Interviewer: The target is the DUF413 domain-containing protein from Alkalimarinus.

Target sequence: MSIELFTSPCEFYDAVNFPHGFRRSGEFTMAESDILSQCGYTIKQLINKKIEPESDAHERIIQVTDGTLEPESNVEKAWSKYLSKTVRKAPVKRCNLSDVIGDIDYSSDDFAYDD

Starting minibinder: SNYYLSEKELIRRMNRALNYFDYVVDYVDDEEIIDDLYEQFERLYYRVSRRLRSRKRREKLEAIREMVRQTYREFLERVNQ

Backbone model:
Amino acid sequence: MSIELFTSPCEFYDAVNFPHGFRRSGEFTMAESDILSQCGYTIKQLINKKIEPESDAHERIIQVTDGTLEPESNVEKAWSKYLSKTVRKAPVKRCNLSDVIGDIDYSSDDFAYDD
Amino acid sequence: SNYYLSEKELIRRMNRALNYFDYVVDYVDDEEIIDDLYEQFERLYYRVSRRLRSRKRREKLEAIREMVRQTYREFLERVNQ
Repeated sequence: MSIELFTSPCEFYDAVNFPHGFRRSGEFTMAESDILSQCGYTIKQLINKKIEPESDAHERIIQVTDGTLEPESNVEKAWSKYLSKTVRKAPVKRCNLSDVIGDIDYSSDDFAYDD
Repeated sequence: SNYYLSEKELIRRMNRALNYFDYVVDYVDDEEIIDDLYEQFERLYYRVSRRLRSRKRREKLEAIREMVRQTYREFLERVNQ
């Protein structure tokens, strides 16, 4: 399945479940991490009904996410694997962006993304 | 590390902020929490915007900001029902 069917305006990142990114988590292969980073934002927008599905691939990923269909494509499998490894967590009650993304005035290795 | 971040890394940090804002909005209906987080994002935006020289990077930053602002508008519509 081609990643281009889920072209995203920005890179997907999940600081709550994977604070050091997908690749550095030890939970995903390089291929799975690339799929998540490139496709995850659009997939999430589809799931949250922020954008309308425009293809059979979009309709399928919605149904894979809700459990109606089994994952078949590499995108569907990577996304399904991501869902299986996320725990529903309430965000911290006090939300501080600096704690999540690091201070922008100087570099921090804890938040460096390897690409 | 005490080095200033590159423009590429600044954009990555702003992209992380966008993803986090989207995440919190999905789980939180408390307007005070979301308003505070949005104000934090806007302060971060102004600090980053002064450090970008590349037109491509400035355009990316504006796209990120607009996505955050759109999510925030949708949140406000949801909670003001």

All structures and binding effects discussed here are computed predictions rather than measurements.

What happens with p.Leu5Met and p.Phe41Thr in the binder?

Designer: Leu5 rests against target Ile104, Tyr106 and Ser107, while Phe41 grazes target Leu97. The modelled interface is essentially unchanged, so the starting design remains the baseline. Met5 keeps only Ile104, suggesting that the other contacts of Leu5 are dispensable.

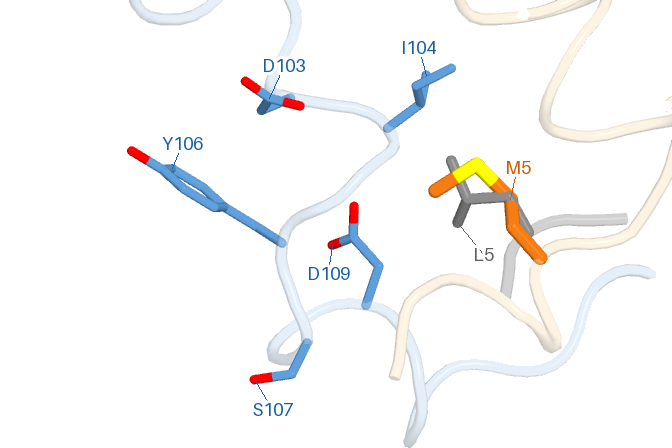
The p.Leu5Met replacement near target Ile104, Tyr106 and Ser107, with the old side chain gray, the new one orange and target residues blue. The close-ups each come from a single predicted structure, whose polar contacts are dashed; the description keeps to bonds found in a majority of the models.

Interviewer: What about p.Val24Ile, p.Leu37Met and p.Gln40Arg?

Designer: Val24 touches target Pro91. Leu37 and Gln40 meet target Leu97, with Gln40 hydrogen-bonding to the backbone there and at Cys95. The modelled interface deteriorates. The binder shifts, Ile24 and Met37 reach target Cys95, and Arg40 loses those bonds, perhaps because arginine lacks the geometry of glutamine's amide.

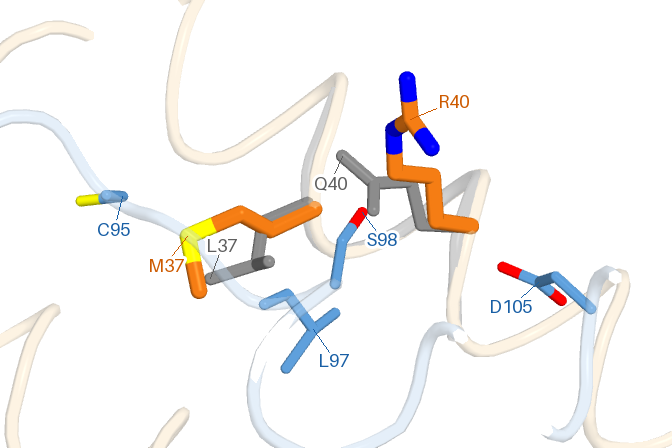
Replacements p.Gln40Arg and p.Leu37Met near target Cys95 and Leu97, with the old binder superimposed on the new pose.

Interviewer: And p.Ala63Ile with p.Met67Asn?

Designer: Ala63 has no stable contact, and Met67 lies against target Pro9, Cys10 and Tyr41. The modelled interface improves, making this mutant the baseline. Ile63 now covers Pro9, and Asn67 hydrogen-bonds to Tyr41. A larger hydrophobe beside the proline ring and a polar partner for the tyrosine are both plausible contributors.

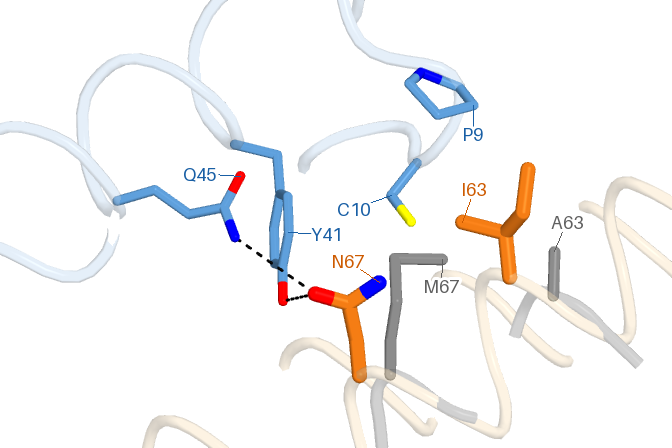
Replacements p.Met67Asn and p.Ala63Ile beside target Pro9, Cys10 and Tyr41.

Interviewer: How do p.Tyr4Asn, p.Arg13Leu and p.Arg47Lys fare?

Designer: Tyr4 brushes target Phe111, Arg13 hydrogen-bonds to the target backbone at Ile101 and Asp103, and Arg47 touches target Ile104 and pairs with Asp105. The modelled interface holds level, and the baseline stays. Leu13 lies against Ile101 and Ile104, while Lys47 moves to target Tyr106. Hydrophobic contact may offset the lost polar bonds.

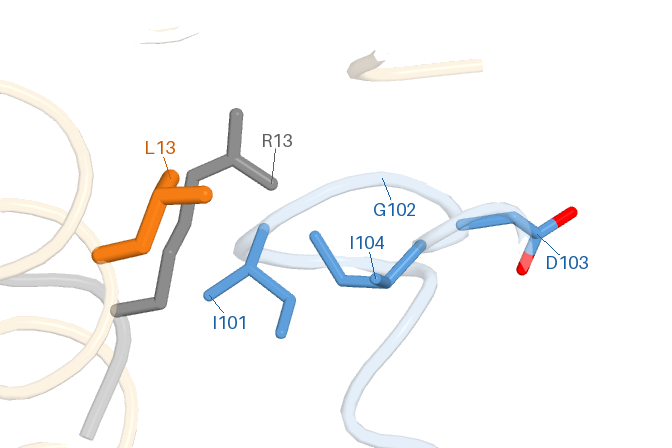
The p.Arg13Leu replacement alongside target Ile101 through Ile104.

Interviewer: What comes of p.Tyr4Phe and p.Asp26Glu?

Designer: Tyr4 is marginal, and Asp26 only skims target Lys44, Asn48 and Arg88. There is no real change in the modelled interface, so neither is kept. The longer Glu26 forms a salt bridge with Lys44 and a hydrogen bond with Asn48, but competition from water may leave such bonds worth little.

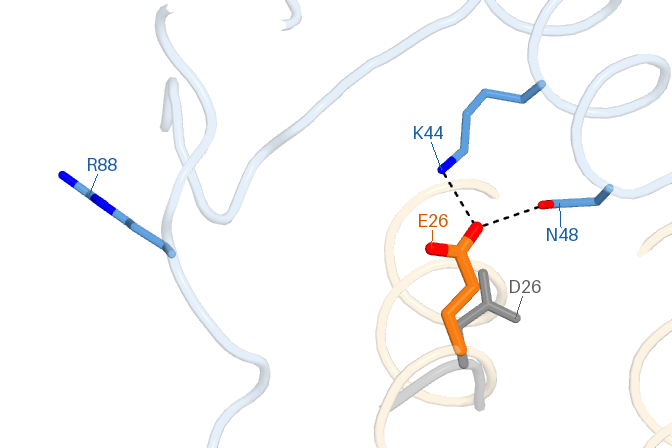
The p.Asp26Glu replacement with target Lys44, Asn48 and Arg88.

Interviewer: Take p.Leu37Glu with p.Leu44Val.

Designer: Both leucines contact target Leu97, and Leu44 also meets Ile104. This pair makes the modelled interface deteriorate. Glu37 gains a hydrogen bond to the Leu97 backbone, and Val44 touches target Ile101 and Ile104, but neither nestles against Leu97. That hydrophobic side chain probably loses useful cover.

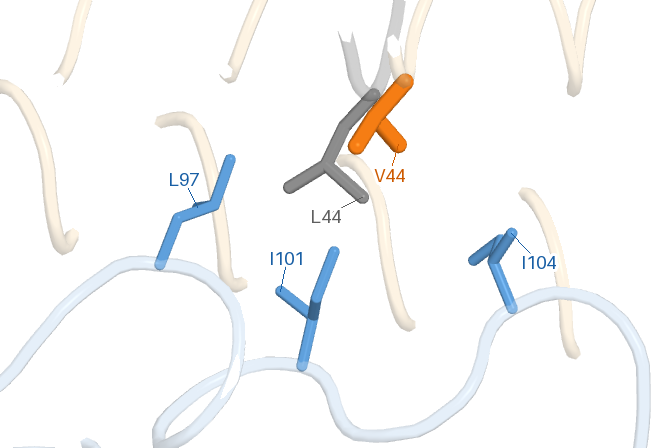
The p.Leu44Val replacement among target Leu97, Ile101 and Ile104.

Interviewer: What about p.Ile63Phe, p.Asn67Pro and p.Thr71Ile?

Designer: Ile63 covers target Pro9, while Asn67 and Thr71 hydrogen-bond to target Tyr41 and Lys50 respectively. The modelled interface deteriorates sharply. Phe63 still reaches Pro9, but both bonds vanish, as does the one from binder Asp22 to Tyr41. Proline, lacking a backbone amide hydrogen, may also distort the binder's third helix.

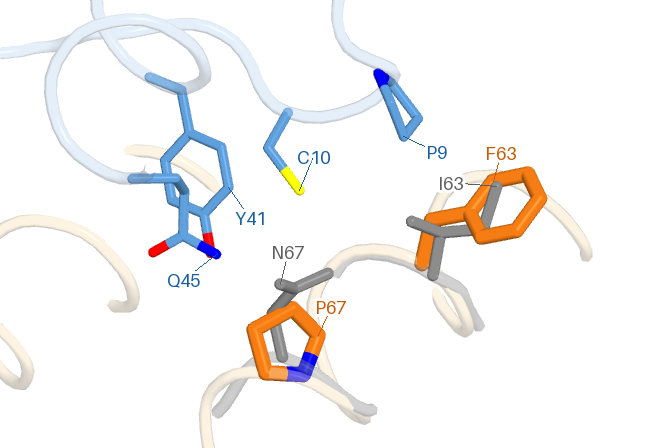
Replacements p.Asn67Pro and p.Ile63Phe near target Pro9, Cys10 and Tyr41.

Interviewer: And p.Leu18His, p.Tyr27His and p.Gln40Ala?

Designer: Leu18 sits against target Cys10 and Tyr41, Tyr27 lines the target loop from Arg88 to Pro91, and Gln40 bonds to the backbone of target Leu97. The deterioration of the modelled interface is severe, leaving no reliable placement for the binder. Three separate contact patches change together, so no single replacement can be blamed.

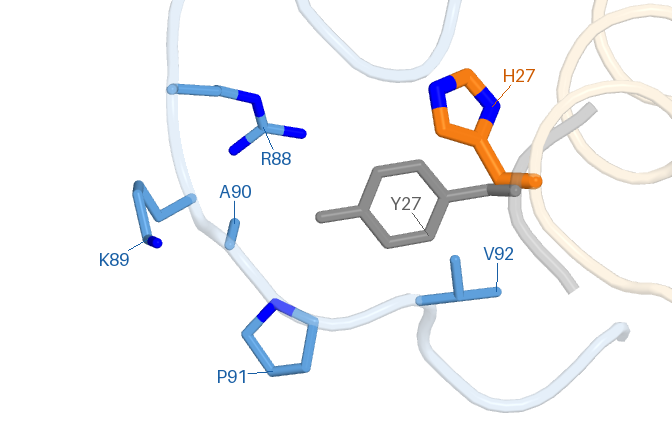
The p.Tyr27His replacement with target Arg88 through Val92.

Interviewer: Where do p.Tyr4Phe, p.Leu18Ser and p.Tyr20Phe lead?

Designer: Tyr4 is peripheral, Leu18 meets target Cys10 and Tyr41, and Tyr20 lies among target Val16, Leu97 and Val100. Again the modelled interface deteriorates drastically, and the binder's position becomes uncertain. Since Phe4 is tolerated earlier, the likelier causes are the loss of leucine's hydrophobic bulk, of the Tyr20 hydroxyl, or both.

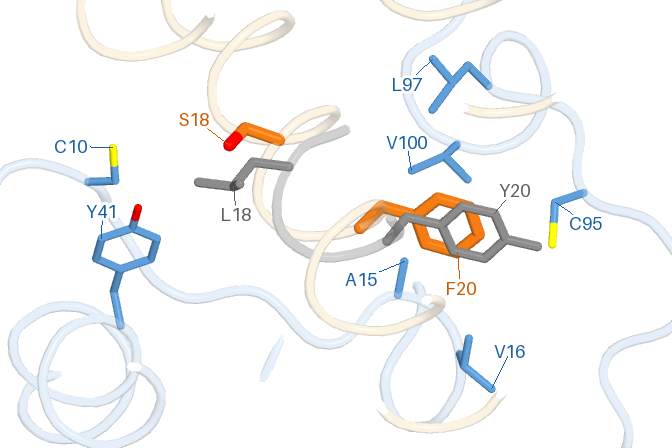
Replacements p.Tyr20Phe and p.Leu18Ser near target Cys10, Val16, Tyr41, Leu97 and Val100.

Interviewer: How about p.Arg16Asn with p.Leu44Tyr?

Designer: Arg16 touches target Tyr13 and Ile101 and hydrogen-bonds to the backbone of Pro19 and Val100. Leu44 meets target Leu97 and Ile104. The modelled interface deteriorates greatly. Asn16 retains only Tyr13, presumably being too short to span the site. Tyr44 keeps the leucine's partners and adds Ile101, though its ring may crowd them.

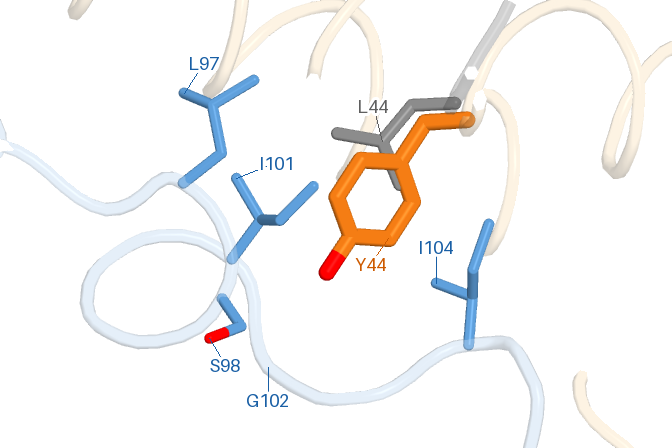
The p.Leu44Tyr replacement among target Leu97, Ile101 and Ile104.

Interviewer: What do p.Asn2Gln and p.Arg51Ile do?

Designer: Asn2 skims target Ser107 to Asp109, and Arg51 hydrogen-bonds to the backbone of target Ile104. With these, the modelled interface deteriorates. Gln2 remains marginal and Ile51 has no lasting contact. Isoleucine's side chain cannot donate a hydrogen bond, which may explain the loss.

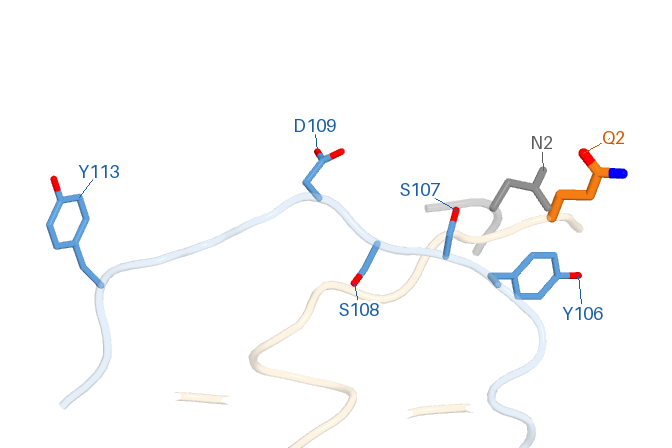
The p.Asn2Gln replacement near target Tyr106 through Asp109.

Interviewer: And p.Asp22Ser with p.Leu44Val?

Designer: Asp22 hydrogen-bonds to target Tyr41, while Leu44 touches target Leu97 and Ile104. The modelled interface deteriorates here too. Ser22 appears too short to reach Tyr41, and Val44 again gives up Leu97. In both Val44 mutants, binder Arg16 and Ala17 lose target Ile101, hinting that leucine supports the surrounding fit.

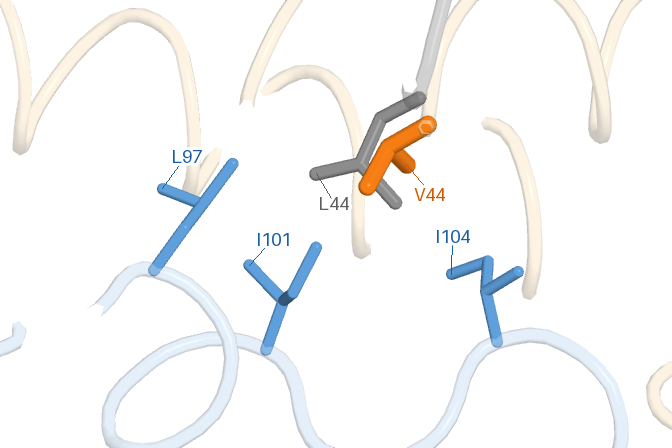
The p.Leu44Val replacement beside target Leu97, Ile101 and Ile104.

Interviewer: What follows from p.Tyr4Gln, p.Arg16Lys and p.Arg47Ile?

Designer: Tyr4 grazes target Phe111, Arg16 spans target Tyr13 and Ile101 while bonding to the backbone, and Arg47 pairs with target Asp105. The modelled interface stays about level, and the baseline stands. Lys16 loses the backbone bonds but keeps both side-chain contacts, unlike asparagine, so length may matter most. Ile47 gives up the salt bridge, which seems optional.

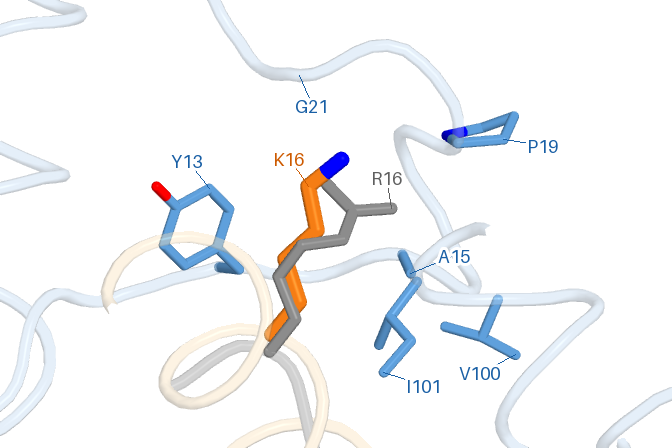
The p.Arg16Lys replacement with target Tyr13, Pro19, Val100 and Ile101.

Interviewer: Consider p.Arg12Asp, p.Asn15Lys and p.Tyr20Asn.

Designer: Arg12 and Asn15 touch target Tyr13, Asn15 also bonds to the Glu11 backbone, and Tyr20 meets target Val16, Leu97 and Val100. The modelled interface deteriorates so heavily that no dependable pose emerges. Removing an aromatic ring from hydrophobic surroundings is a plausible cause, as is disturbing the contacts around Tyr13.

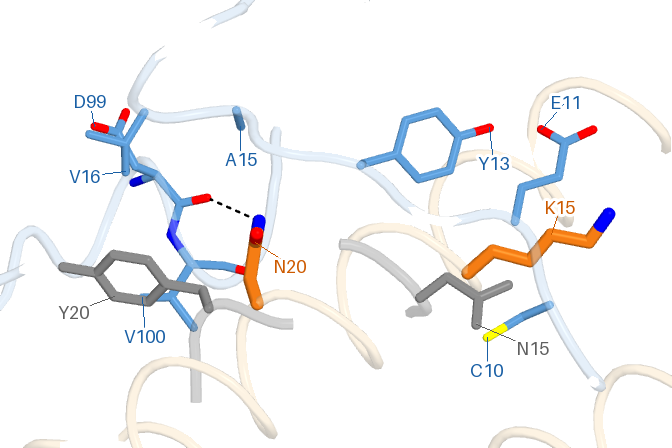
Replacements p.Tyr20Asn and p.Asn15Lys near target Glu11, Tyr13, Val16 and Val100.

Interviewer: What about p.Tyr4Phe, p.Tyr23Gln and p.Tyr27Arg?

Designer: Tyr4 makes little contact, Tyr23 touches target Val16, and Tyr27 follows target Arg88 to Pro91, bonding to the Ala90 backbone. The result is a deterioration of the modelled interface. Gln23 gains a hydrogen bond to target Asp14, but Arg27 leaves its loop for Val16. That loop probably suits a flat ring better than another positive charge.

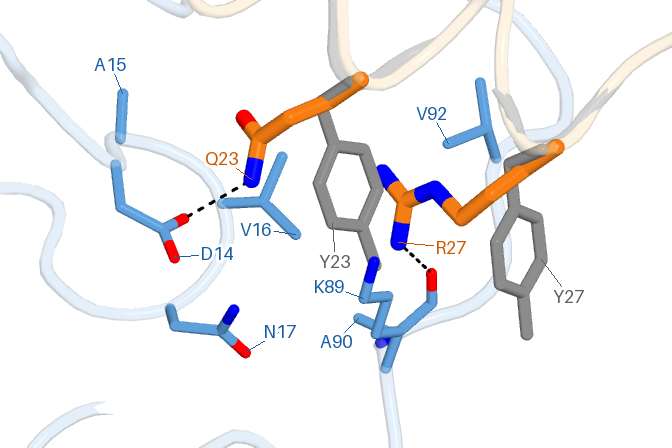
Replacements p.Tyr23Gln and p.Tyr27Arg near target Asp14, Val16, Lys89 and Ala90.

Interviewer: And p.Leu18Val, p.Asn19Phe and p.Leu37Glu?

Designer: Leu18 contacts target Cys10 and Tyr41, Asn19 hydrogen-bonds to the target backbone at Glu11 and Tyr13, and Leu37 touches target Leu97. The modelled interface deteriorates markedly. The pose shifts, although Val18 keeps its partners and Glu37 bonds to the Leu97 backbone. Phe19 spreads across the site but cannot make the amide's bonds, possibly leaving target backbone groups unsatisfied.

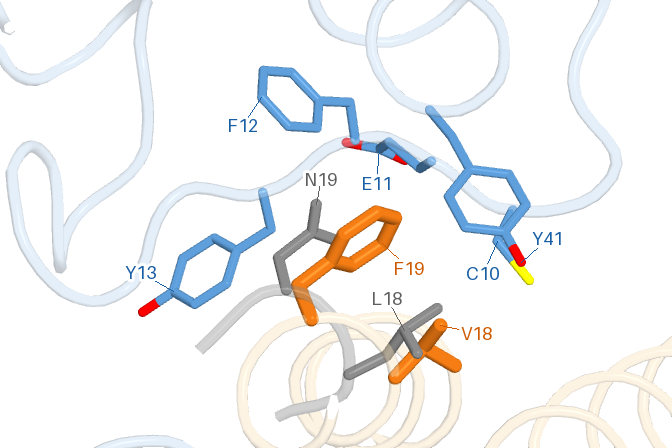
Replacements p.Asn19Phe and p.Leu18Val with target Cys10 through Tyr13 and Tyr41.

Interviewer: How do p.Leu5Ile, p.Leu10Tyr and p.Asn19Gln turn out?

Designer: Both leucines rest on target Ile104, and Asn19 holds the backbone of target Glu11 and Tyr13. A large deterioration of the modelled interface follows. All those contacts survive, so they offer no clear explanation, although neighboring binder Arg13, Asn15 and Arg16 lose some of theirs. The larger Gln19 or Tyr10 may strain the fit.

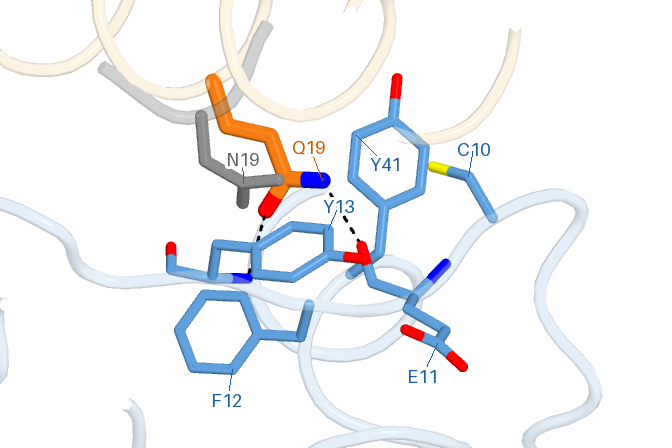
The p.Asn19Gln replacement with target Glu11, Phe12, Tyr13 and Tyr41.

Interviewer: What about p.Val25Ala, p.Tyr46Arg and p.Arg47Lys?

Designer: Val25 and Tyr46 have no persistent target contacts, while Arg47 touches target Ile104 and pairs with Asp105. The modelled interface improves, and this mutant becomes the baseline. Lys47 keeps the same interactions, and Ala25 and Arg46 stay clear of the target, so contacts do not explain the gain. Alanine and arginine both favor helices and might steady the binder.

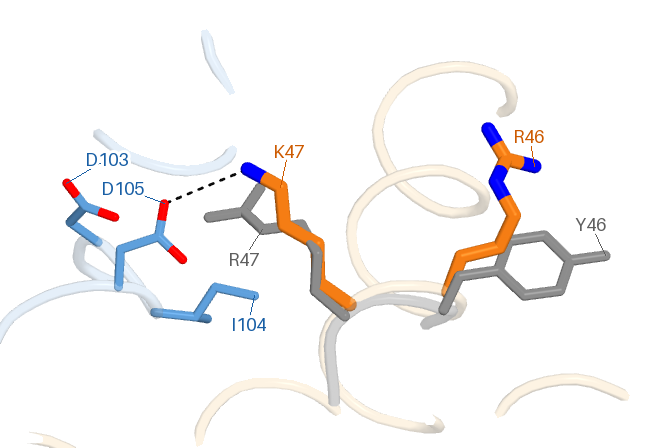
Replacements p.Arg47Lys and p.Tyr46Arg with target Asp103, Ile104 and Asp105.

Interviewer: And p.Leu18Phe, p.Tyr20Phe and p.Tyr23Val?

Designer: Leu18 meets target Cys10 and Tyr41. Tyr20 now lies among target Val16, Pro91, Cys95 and Val100 and bonds to the Val92 backbone, while Tyr23 touches Val16 and bonds to the backbone of target Lys89. The modelled interface deteriorates steeply, with no trustworthy pose. Losing both hydroxyls could be responsible, as could extra bulk at position 18.

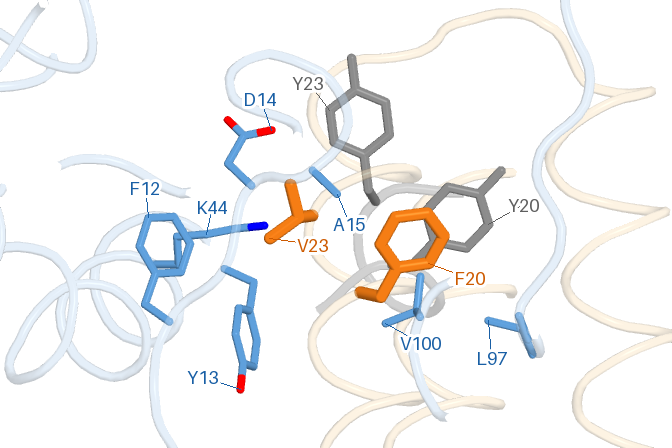
Replacements p.Tyr20Phe and p.Tyr23Val near target Tyr13, Asp14, Leu97 and Val100.

Interviewer: Which design is best overall?

Designer: The one carrying p.Ala63Ile, p.Met67Asn, p.Val25Ala, p.Tyr46Arg and p.Arg47Lys. Its modelled interface improves greatly on the start and is predicted with confidence.

Final sequence: SNYYLSEKELIRRMNRALNYFDYVADYVDDEEIIDDLYEQFERLYRKVSRRLRSRKRREKLEIIRENVRQTYREFLERVNQ

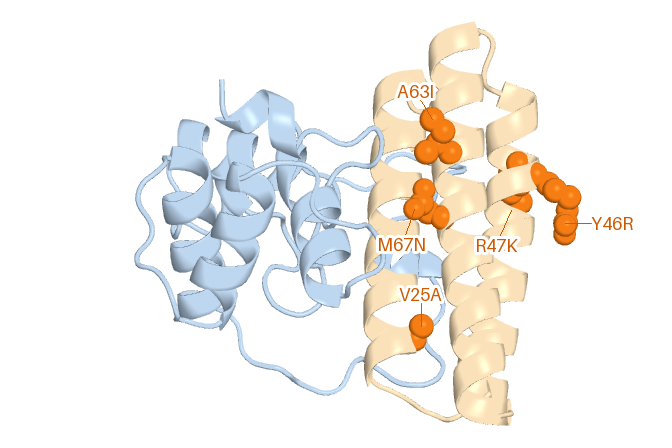
The whole final complex, with the target pale blue, the binder pale orange and side chains that differ from the start as orange spheres.

Interviewer: What does this target want from a binder?

Designer: Replacements come in groups, so individual preferences are inferences. On the binder's first helix, the predictions favor Leu18 against target Cys10 and Tyr41, and Asn19 bonding to the target backbone at Glu11 and Tyr13. They favor tyrosines at 20, 23 and 27 along target Val16 and the Arg88 to Val92 loop, and a long, basic side chain at 16.

On the second helix, they favor leucines at 37 and 44 over target Leu97, with Gln40 and Arg51 bonding to the target backbone. Around target Pro9 and Tyr41, they favor a hydrophobe at binder position 63 and polar side chains at 22 and 67. Binder positions 4, 13, 26 and 47 look more forgiving.

The predictions argue against changing binder Leu18, Asn19 or Tyr20, even conservatively, against resizing Leu44 or adding charge at 37, and against proline within a helix. Extra contacts alone do not ensure stronger predicted binding.